The target was a DUF1934 domain-containing protein from Bacillota.

Target sequence: MTKDVLVTVRGLQMTPDGDDTIEVTTTGKYYEKDGKRYLFYDEIGDDTNLIVKNSIQITEEHVSVSKKGLINAQMNFEKENKLVSVYETPYGQMEMGVYTTGICIDERDDFLELKLEYLLEINNQHVSDSEILLQIRPQTN

Starting minibinder sequence: SERSRRIMRLILQALGRVPSRGELRQYRRRLEEFRRLERAARDFDPEDEEDREVIRLLRIARHIFERMLEEAERRRRRR

Predicted structure:
């Protein structure tokens, strides 16, 4: 059963040169099937009419985030493991490594929260300590 | 290296984002900077591992930003 939801996503990237934060609050679609949770939401750019479509699959041990926008991106999270996404270019590969240190799911009546903590690497070089906080609530009339 | 990490950070900051009009202007400026740096890299030592990695990352960054700006233009034409 698909539900309309309110989605809040907060991202934190901590680097030696400073911290970067992002916050998005929007509406989305949520459903559960076969022990997996699915979330879909769109981000629409101010004054550009550009759209990034987000798909998130959540289980207790694995989370995948897919963004389809100007450049497509995929991030996979598995606790205490490094998973790699590869972006091919004519000039070589760019490997995005995600070493996940925490996956925390807090589900209550009419509320789901996912916290992801991870280390981000590109081509085996550490770039940031990172966190994603995702909150999902029913969208009421 | 610092140069390599800066290039990688700029790529990460752009990936998966929905840019504003101001951010699109910034992306165009960054693309021109990558092109300028790539031209200047002709003076790098091809036997130096760090120089090779910086050149490679510059080319990857240029490609990614070119792709992003081309896609942004394509989608704007559909309005």
């Amino acid at each position: 059963m698909t539900k309309d939801v309110l989605v809040t996503v907060r991202g934190l990237q901590m680097t030696p040169d400073g911290d970067d934060t992002i916050e998005v609050t929007t509406t989305g679609k949520y459903y559960e099937k076969d022990g997996k949770r699915y979330l879909f939401y769109d981000e629409i750019g101010d004054d550009t009419n550009l759209i990034v479509k987000n798909s998130i699959q959540i289980t207790e041990e694995h989370v995948s985030v897919s963004k389809k926008g100007l450049i497509n991106a995929q991030m996979n999270f598995e606790k205490e493991n490094k998973l790699v996404s590869v972006y091919e270019t004519p000039y070589g590969q760019m490997e995005m490594g995600v070493y996940t240190t925490g996956i925390c799911i807090d589900e209550r009546d009419d509320f789901l929260e996912l916290k992801l903590e991870y280390l981000l690497e590109i081509n085996n070089q550490h770039v940031s300590d990172s966190e994603i906080l995702l909150q999902i609530r029913p969208q009421t009339n | 290296s610092e140069r390599s990490r800066r290039i990688m950070r700029l790529i990460l900051q752009a990936l998966g984002r929905v840019p504003s009009r101001g951010e699109l202007r910034q992306y165009r400026r960054r693309l021109e900077e990558f092109r300028r740096l790539e031209r200047a890299a002709r003076d790098f030592d091809p036997e130096d591992e760090e120089d090779r990695e910086v050149i490679r990352l510059l080319r990857i960054a240029r490609h990614i930003f070119e792709r992003m700006l081309e896609e942004a233009e394509r989608r704007r034409r559909r309005r």

All structures and binding effects described here were predicted by computation, not measured.

## Step 1: position 16

The substitution p.Gly16Phe scored about level with the starting design and was not kept. Glycine, in the binder's first helix, had hardly reached the target, whereas the phenyl ring lay against target Lys67, Ala73, Met75 and Met96. Binder Pro19 lost contact with target Leu50, possibly offsetting the added packing.

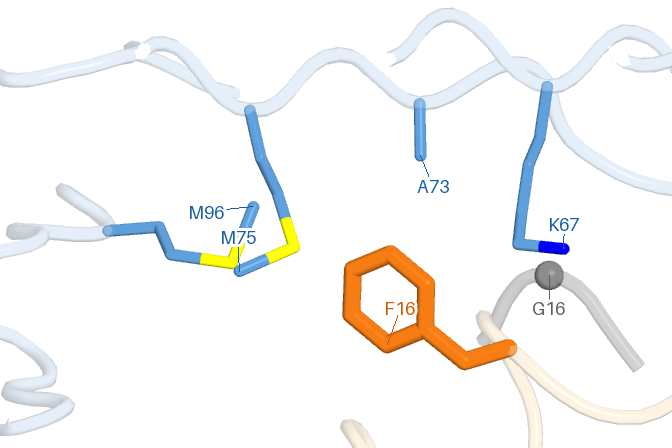
The p.Gly16Phe site with target Lys67, Ala73, Met75 and Met96, showing the old side chain in gray, the new one in orange and target residues in blue. Only one of the repeated predictions is pictured each time, with dashes for its possible hydrogen bonds; only those that persist from model to model count as bonds in the text.

## Step 2: positions 16, 63 and 79

The calculation disfavored p.Gly16Phe + p.His63Glu + p.Arg79Gln, which could not be placed reliably on the target and was dropped. Binder His63 had packed against target Thr89, Pro90 and Tyr91, while the terminal Arg79 only grazed target Asn49. Since Phe16 alone had been tolerated, losing the histidine ring was a plausible cause.

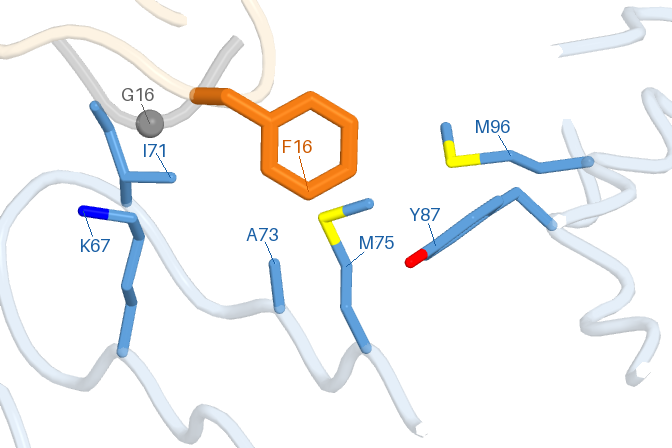
The p.Gly16Phe site with target Lys67, Ile71, Ala73, Met75, Tyr87 and Met96.

## Step 3: positions 56 and 63

With p.Arg56Met + p.His63Glu, the binder was predicted to bind worse, so the starting design stood. In the third helix, Met56 traded a hydrogen bond to the backbone of target Gln93 for packing on Gly92. Glu63 retained only marginal contact with target Tyr91, suggesting that a carboxylate was a poor replacement for a ring against this loop.

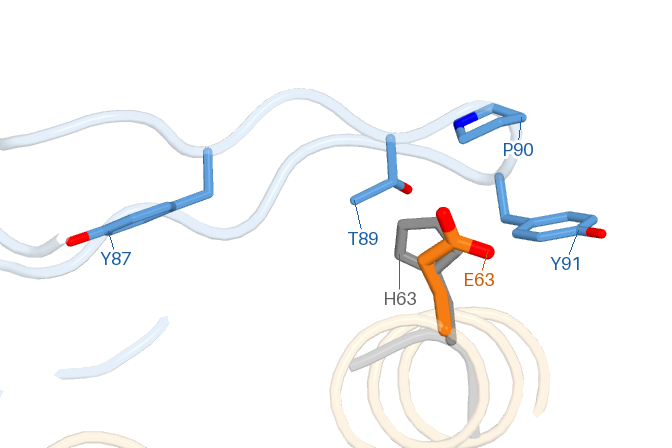
The p.His63Glu site with target Tyr87, Thr89, Pro90 and Tyr91.

## Step 4: positions 8 and 68

The pair p.Met8Lys + p.Met68Ile scored above the starting design and became the best design so far. Binder Met8 had simply packed on target Ile122 and Gln125. Lysine, a hydrocarbon chain ending in an amine, still packed on Ile122 and added hydrogen bonds to its backbone and to Gln125. Binder Ile68 kept methionine's contact with target Ile71 but not Leu70. The hydrogen bonds may have supplied the gain, although neither substitution was tested alone.

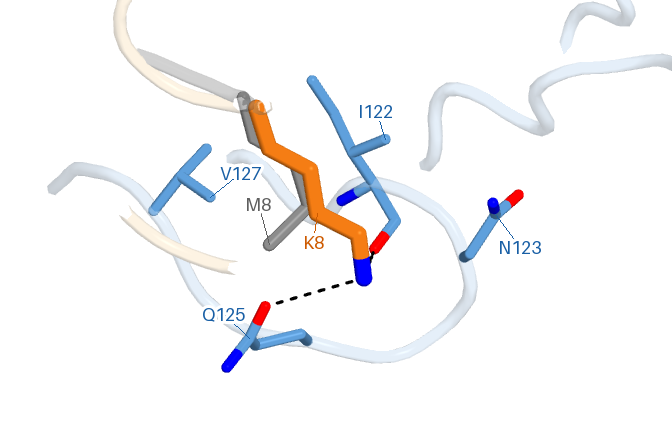
The p.Met8Lys site with target Ile122, Asn123, Gln125 and Val127.

## Step 5: positions 60 and 64

Introducing p.Ile60Asn + p.Ile64Met gave a design that scored below the best so far and was discarded. Binder Asn60 hydrogen-bonded to target Thr89 and stayed against Met94, but no longer packed on Tyr91. Binder Met64 held target Ile71 and lost Tyr87. One polar bond apparently did not compensate for reduced packing on two tyrosines.

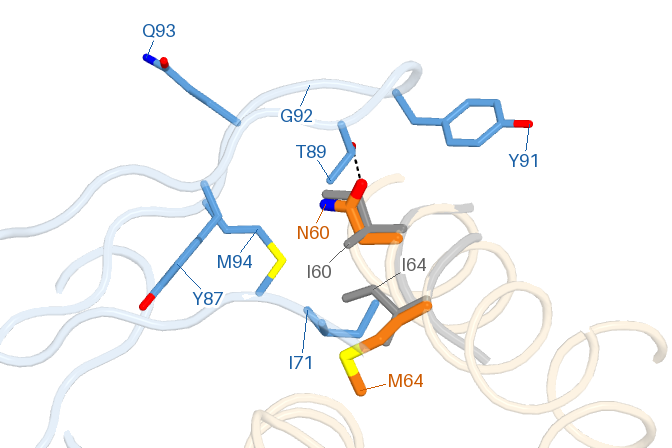
The p.Ile60Asn + p.Ile64Met sites with target Ile71, Tyr87, Thr89, Tyr91 and Met94.

## Step 6: positions 11 and 17

The combination p.Ile11Asn + p.Arg17Lys was predicted to bind far worse and was rejected. No dependable complex emerged. Binder Ile11 had rested on target Met94, while loop residue Arg17 only brushed target Ile22, Val52 and Leu70. Placing a polar amide against methionine seemed more disruptive than exchanging two positive residues, but the effects were not separated.

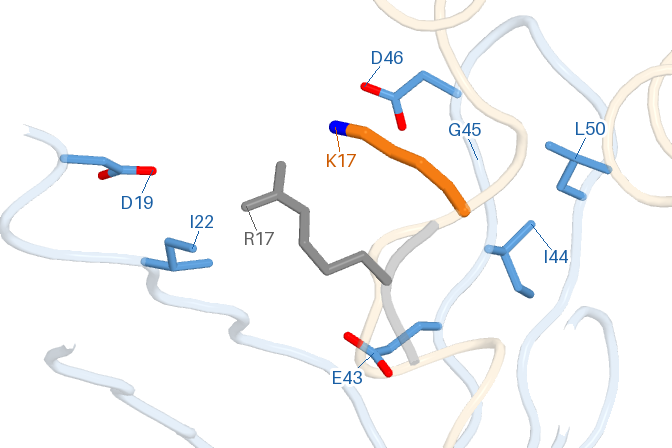
The p.Arg17Lys site, overlaid on the earlier design's pose, with target Asp19, Ile22, Glu43 and Asp46.

## Step 7: positions 59 and 67

The calculation strongly disfavored p.Arg59Val + p.Arg67Trp, and the pair was set aside. Binder Arg59 had lain against target Tyr91, and binder Arg67 against target Ile71. Valine may have been too short or tryptophan too bulky, but the variant's placement was too uncertain to tell.

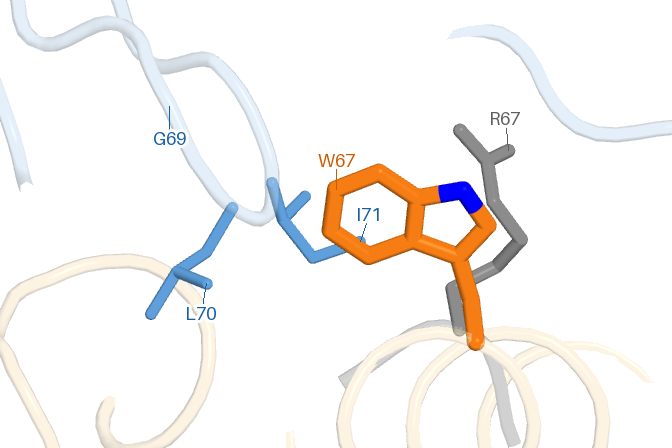
The p.Arg67Trp site, overlaid on the earlier design's pose, with target Gly69, Leu70 and Ile71.

## Step 8: position 68

Predicted binding was essentially unchanged by p.Ile68Val, and isoleucine was retained. Valine, one carbon smaller, still packed on target Ile71, so either branched hydrophobic side chain appeared adequate.

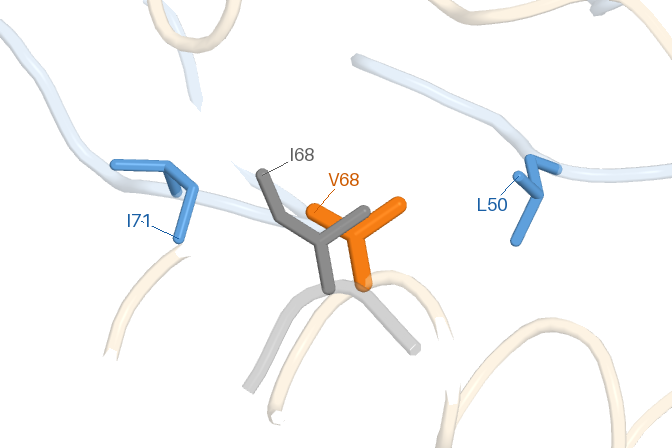
The p.Ile68Val site with target Leu50 and Ile71.

## Step 9: position 16

Applied to the design carrying Lys8 and Ile68, p.Gly16Phe was favored by the calculation and carried forward. The ring packed on target Lys67 and Met75, where glycine had offered almost nothing. Binder Lys8 also gained contact with target Val127, and binder Gln13 with target Asp20. Covering nonpolar surface probably helped, although the contacts did not clearly explain why the same substitution had been neutral in step 1.

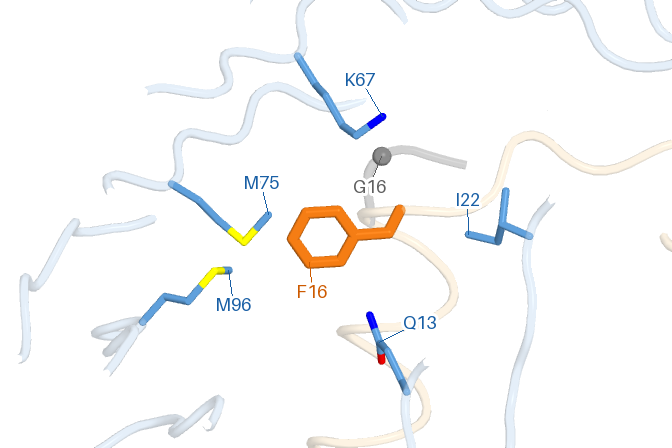
The p.Gly16Phe site with target Gln13, Ile22, Lys67, Met75 and Met96.

## Step 10: positions 22 and 56

The variant p.Gly22Arg + p.Arg56Met scored about the same as the best design so far and was not adopted. Binder position 22, in the second helix, made no lasting target contact with either residue. By now binder Arg56 only skimmed target Tyr91, Gly92 and Gln93, and methionine did little more.

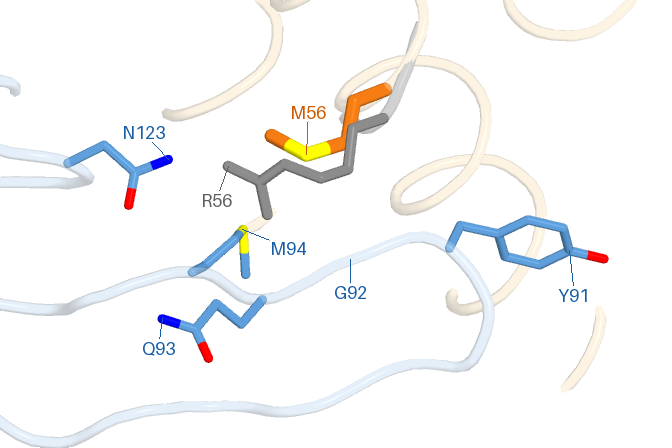
The p.Arg56Met site with target Tyr91, Gly92, Gln93, Met94 and Asn123.

## Step 11: positions 2 and 20

The calculation was indifferent to p.Glu2Asn + p.Ser20Ala, so neither was kept. Binder position 2 stayed out of steady contact, and Ala20 packed on target Asp46 as serine had, suggesting that the hydroxyl was dispensable. A salt bridge to target Asp20 passed from binder Arg17 to Arg9.

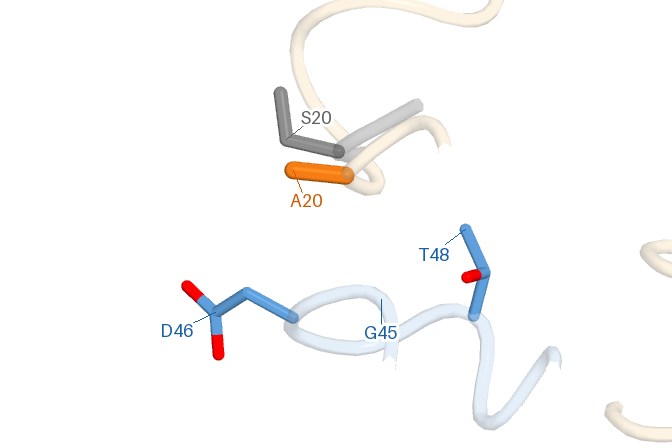
The p.Ser20Ala site with target Gly45, Asp46 and Thr48.

## Step 12: position 56

On its own, p.Arg56Met was predicted to bind about equally well and was not retained. Methionine settled on target Gly92, which arginine had only grazed, but this small contact seemed to add little.

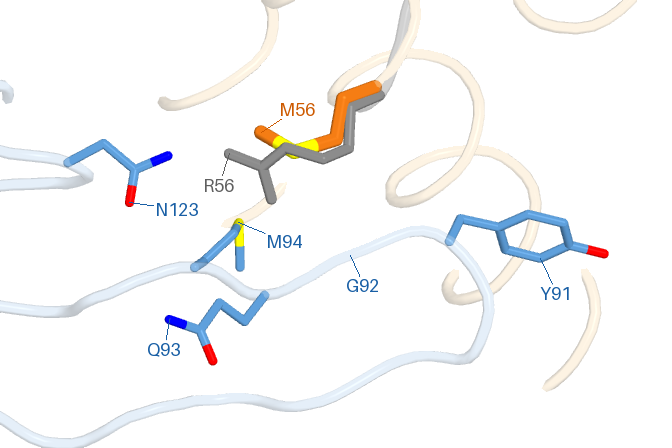
The p.Arg56Met site with target Tyr91, Gly92, Gln93, Met94 and Asn123.

## Step 13: positions 12, 56 and 64

The triple substitution p.Leu12Ala + p.Arg56Met + p.Ile64Leu was predicted to bind better and became the best design so far. Binder Ala12 gave up most of leucine's packing on target Leu120, Ile122 and Val127, and binder Leu64 loosened contact with target Ile71 and Tyr87. Binder Met56 and Ile60 gained packing on target Gly92, as did binder Arg9 on target Val127.

Because Met56 alone had been neutral, the gain presumably required at least one other substitution. The helices may have seated more comfortably, but the contacts did not establish this.

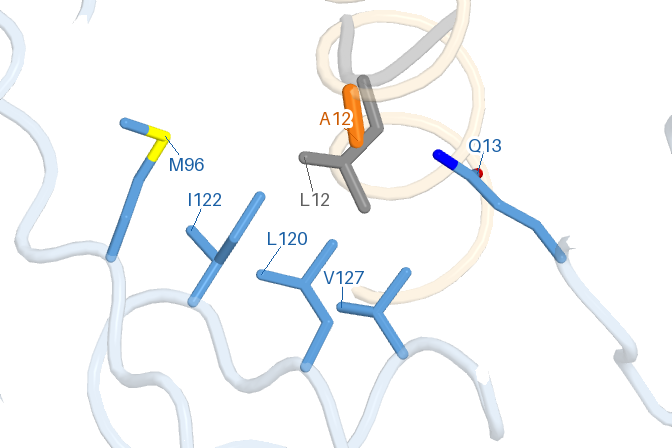
The p.Leu12Ala site with target Gln13, Met96, Leu120, Ile122 and Val127.

## Step 14: positions 8 and 24

Adding p.Lys8Ala + p.Leu24Phe produced a design that scored below the best so far and was abandoned. Binder Ala8 still touched target Ile122 but lost both of lysine's hydrogen bonds. Binder Phe24 kept leucine's contact with target Thr48 and also reached Leu50. The decline was consistent with a role for the lysine bonds, though phenylalanine could have contributed.

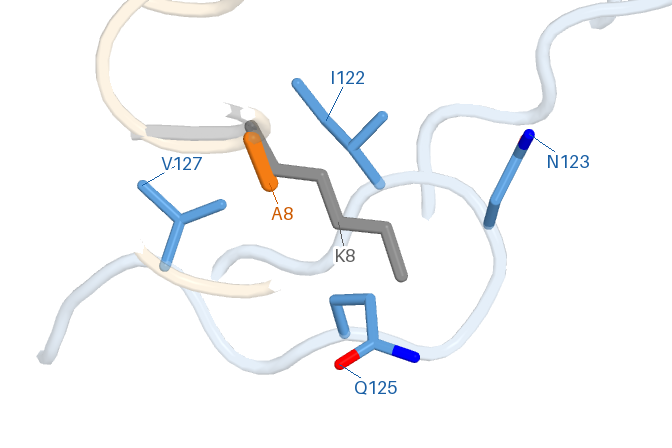
The p.Lys8Ala site with target Ile122, Asn123, Gln125 and Val127.

## Step 15: position 68

The substitution p.Ile68Asp was strongly disfavored by the calculation and was not kept. Isoleucine had packed on target Leu70 in this design, whereas aspartate scarcely met Leu50, Leu70 or Ile71. This greasy patch had accommodated methionine, isoleucine and valine, and probably could not repay the cost of stripping water from a charged group.

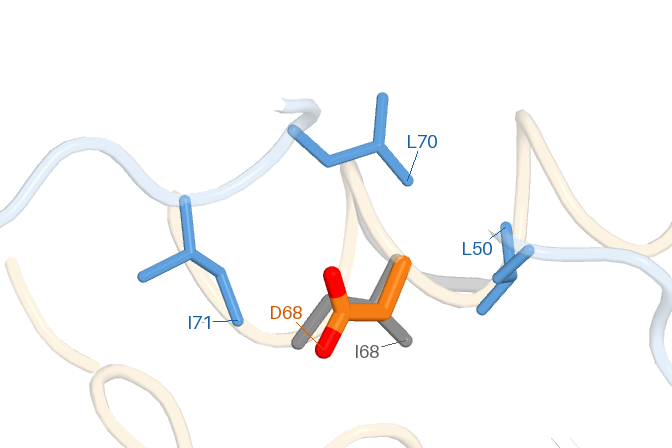
The p.Ile68Asp site with target Leu50, Leu70 and Ile71.

## Step 16: position 49

With p.Glu49Pro, predicted binding stayed about the same, and glutamate was retained. Neither residue made steady target contact from this position in the binder's third helix, which probably explained the tolerance.

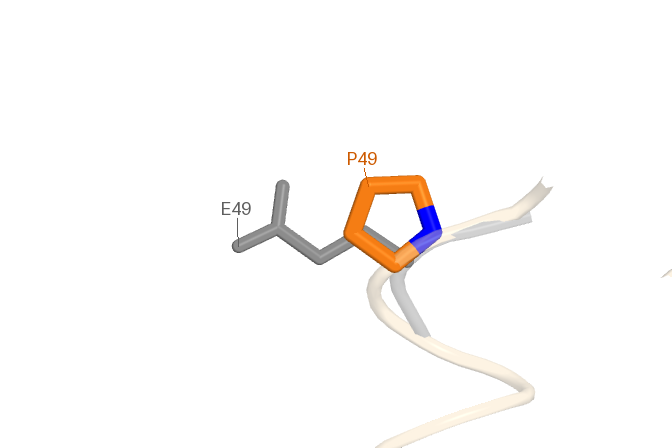
The p.Glu49Pro site, with no target residue near enough to be drawn.

## Final design and target preferences

The best design overall came from step 13 and carried p.Met8Lys + p.Leu12Ala + p.Gly16Phe + p.Arg56Met + p.Ile64Leu + p.Met68Ile. It was predicted to bind far better than the starting design, with a confidently modelled interface.

Final sequence: SERSRRIKRLIAQALFRVPSRGELRQYRRRLEEFRRLERAARDFDPEDEEDREVIMLLRIARHLFERILEEAERRRRRR

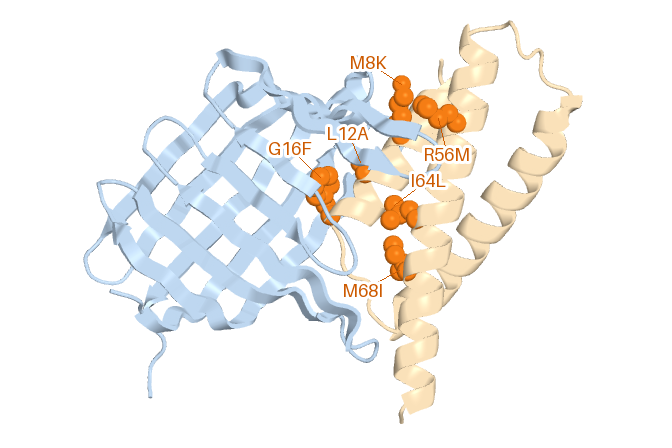
The final complex, with the target in pale blue, the binder in pale orange and side chains differing from the start as orange spheres.

The predictions favored nonpolar packing bordered by polar contacts. The clearest preferences were for a hydrophobic residue at binder position 68, beside target Leu70 and Ile71, and, in the later background, phenylalanine at 16, against target Lys67, Met75 and Met96. Combined substitutions also supported lysine at 8, bonding to target Ile122 and Gln125, isoleucine at 11 and 60 against target Met94, and histidine at 63 against target Thr89, Pro90 and Tyr91. Binder Leu15 and Val18 added hydrophobic packing, and Arg9 and Arg17 paired with target Asp17 and Asp20, respectively, although none was varied alone.

More contact was not always favored, since Ala12 and Leu64 belonged to an improved design. Binder positions 2, 20, 22, 49 and 56 tolerated the replacements tried. The predictions argued most directly against aspartate at 68 and, with less certain attribution, against asparagine at 11 or 60, glutamate at 63, alanine at 8, and valine at 59 together with tryptophan at 67.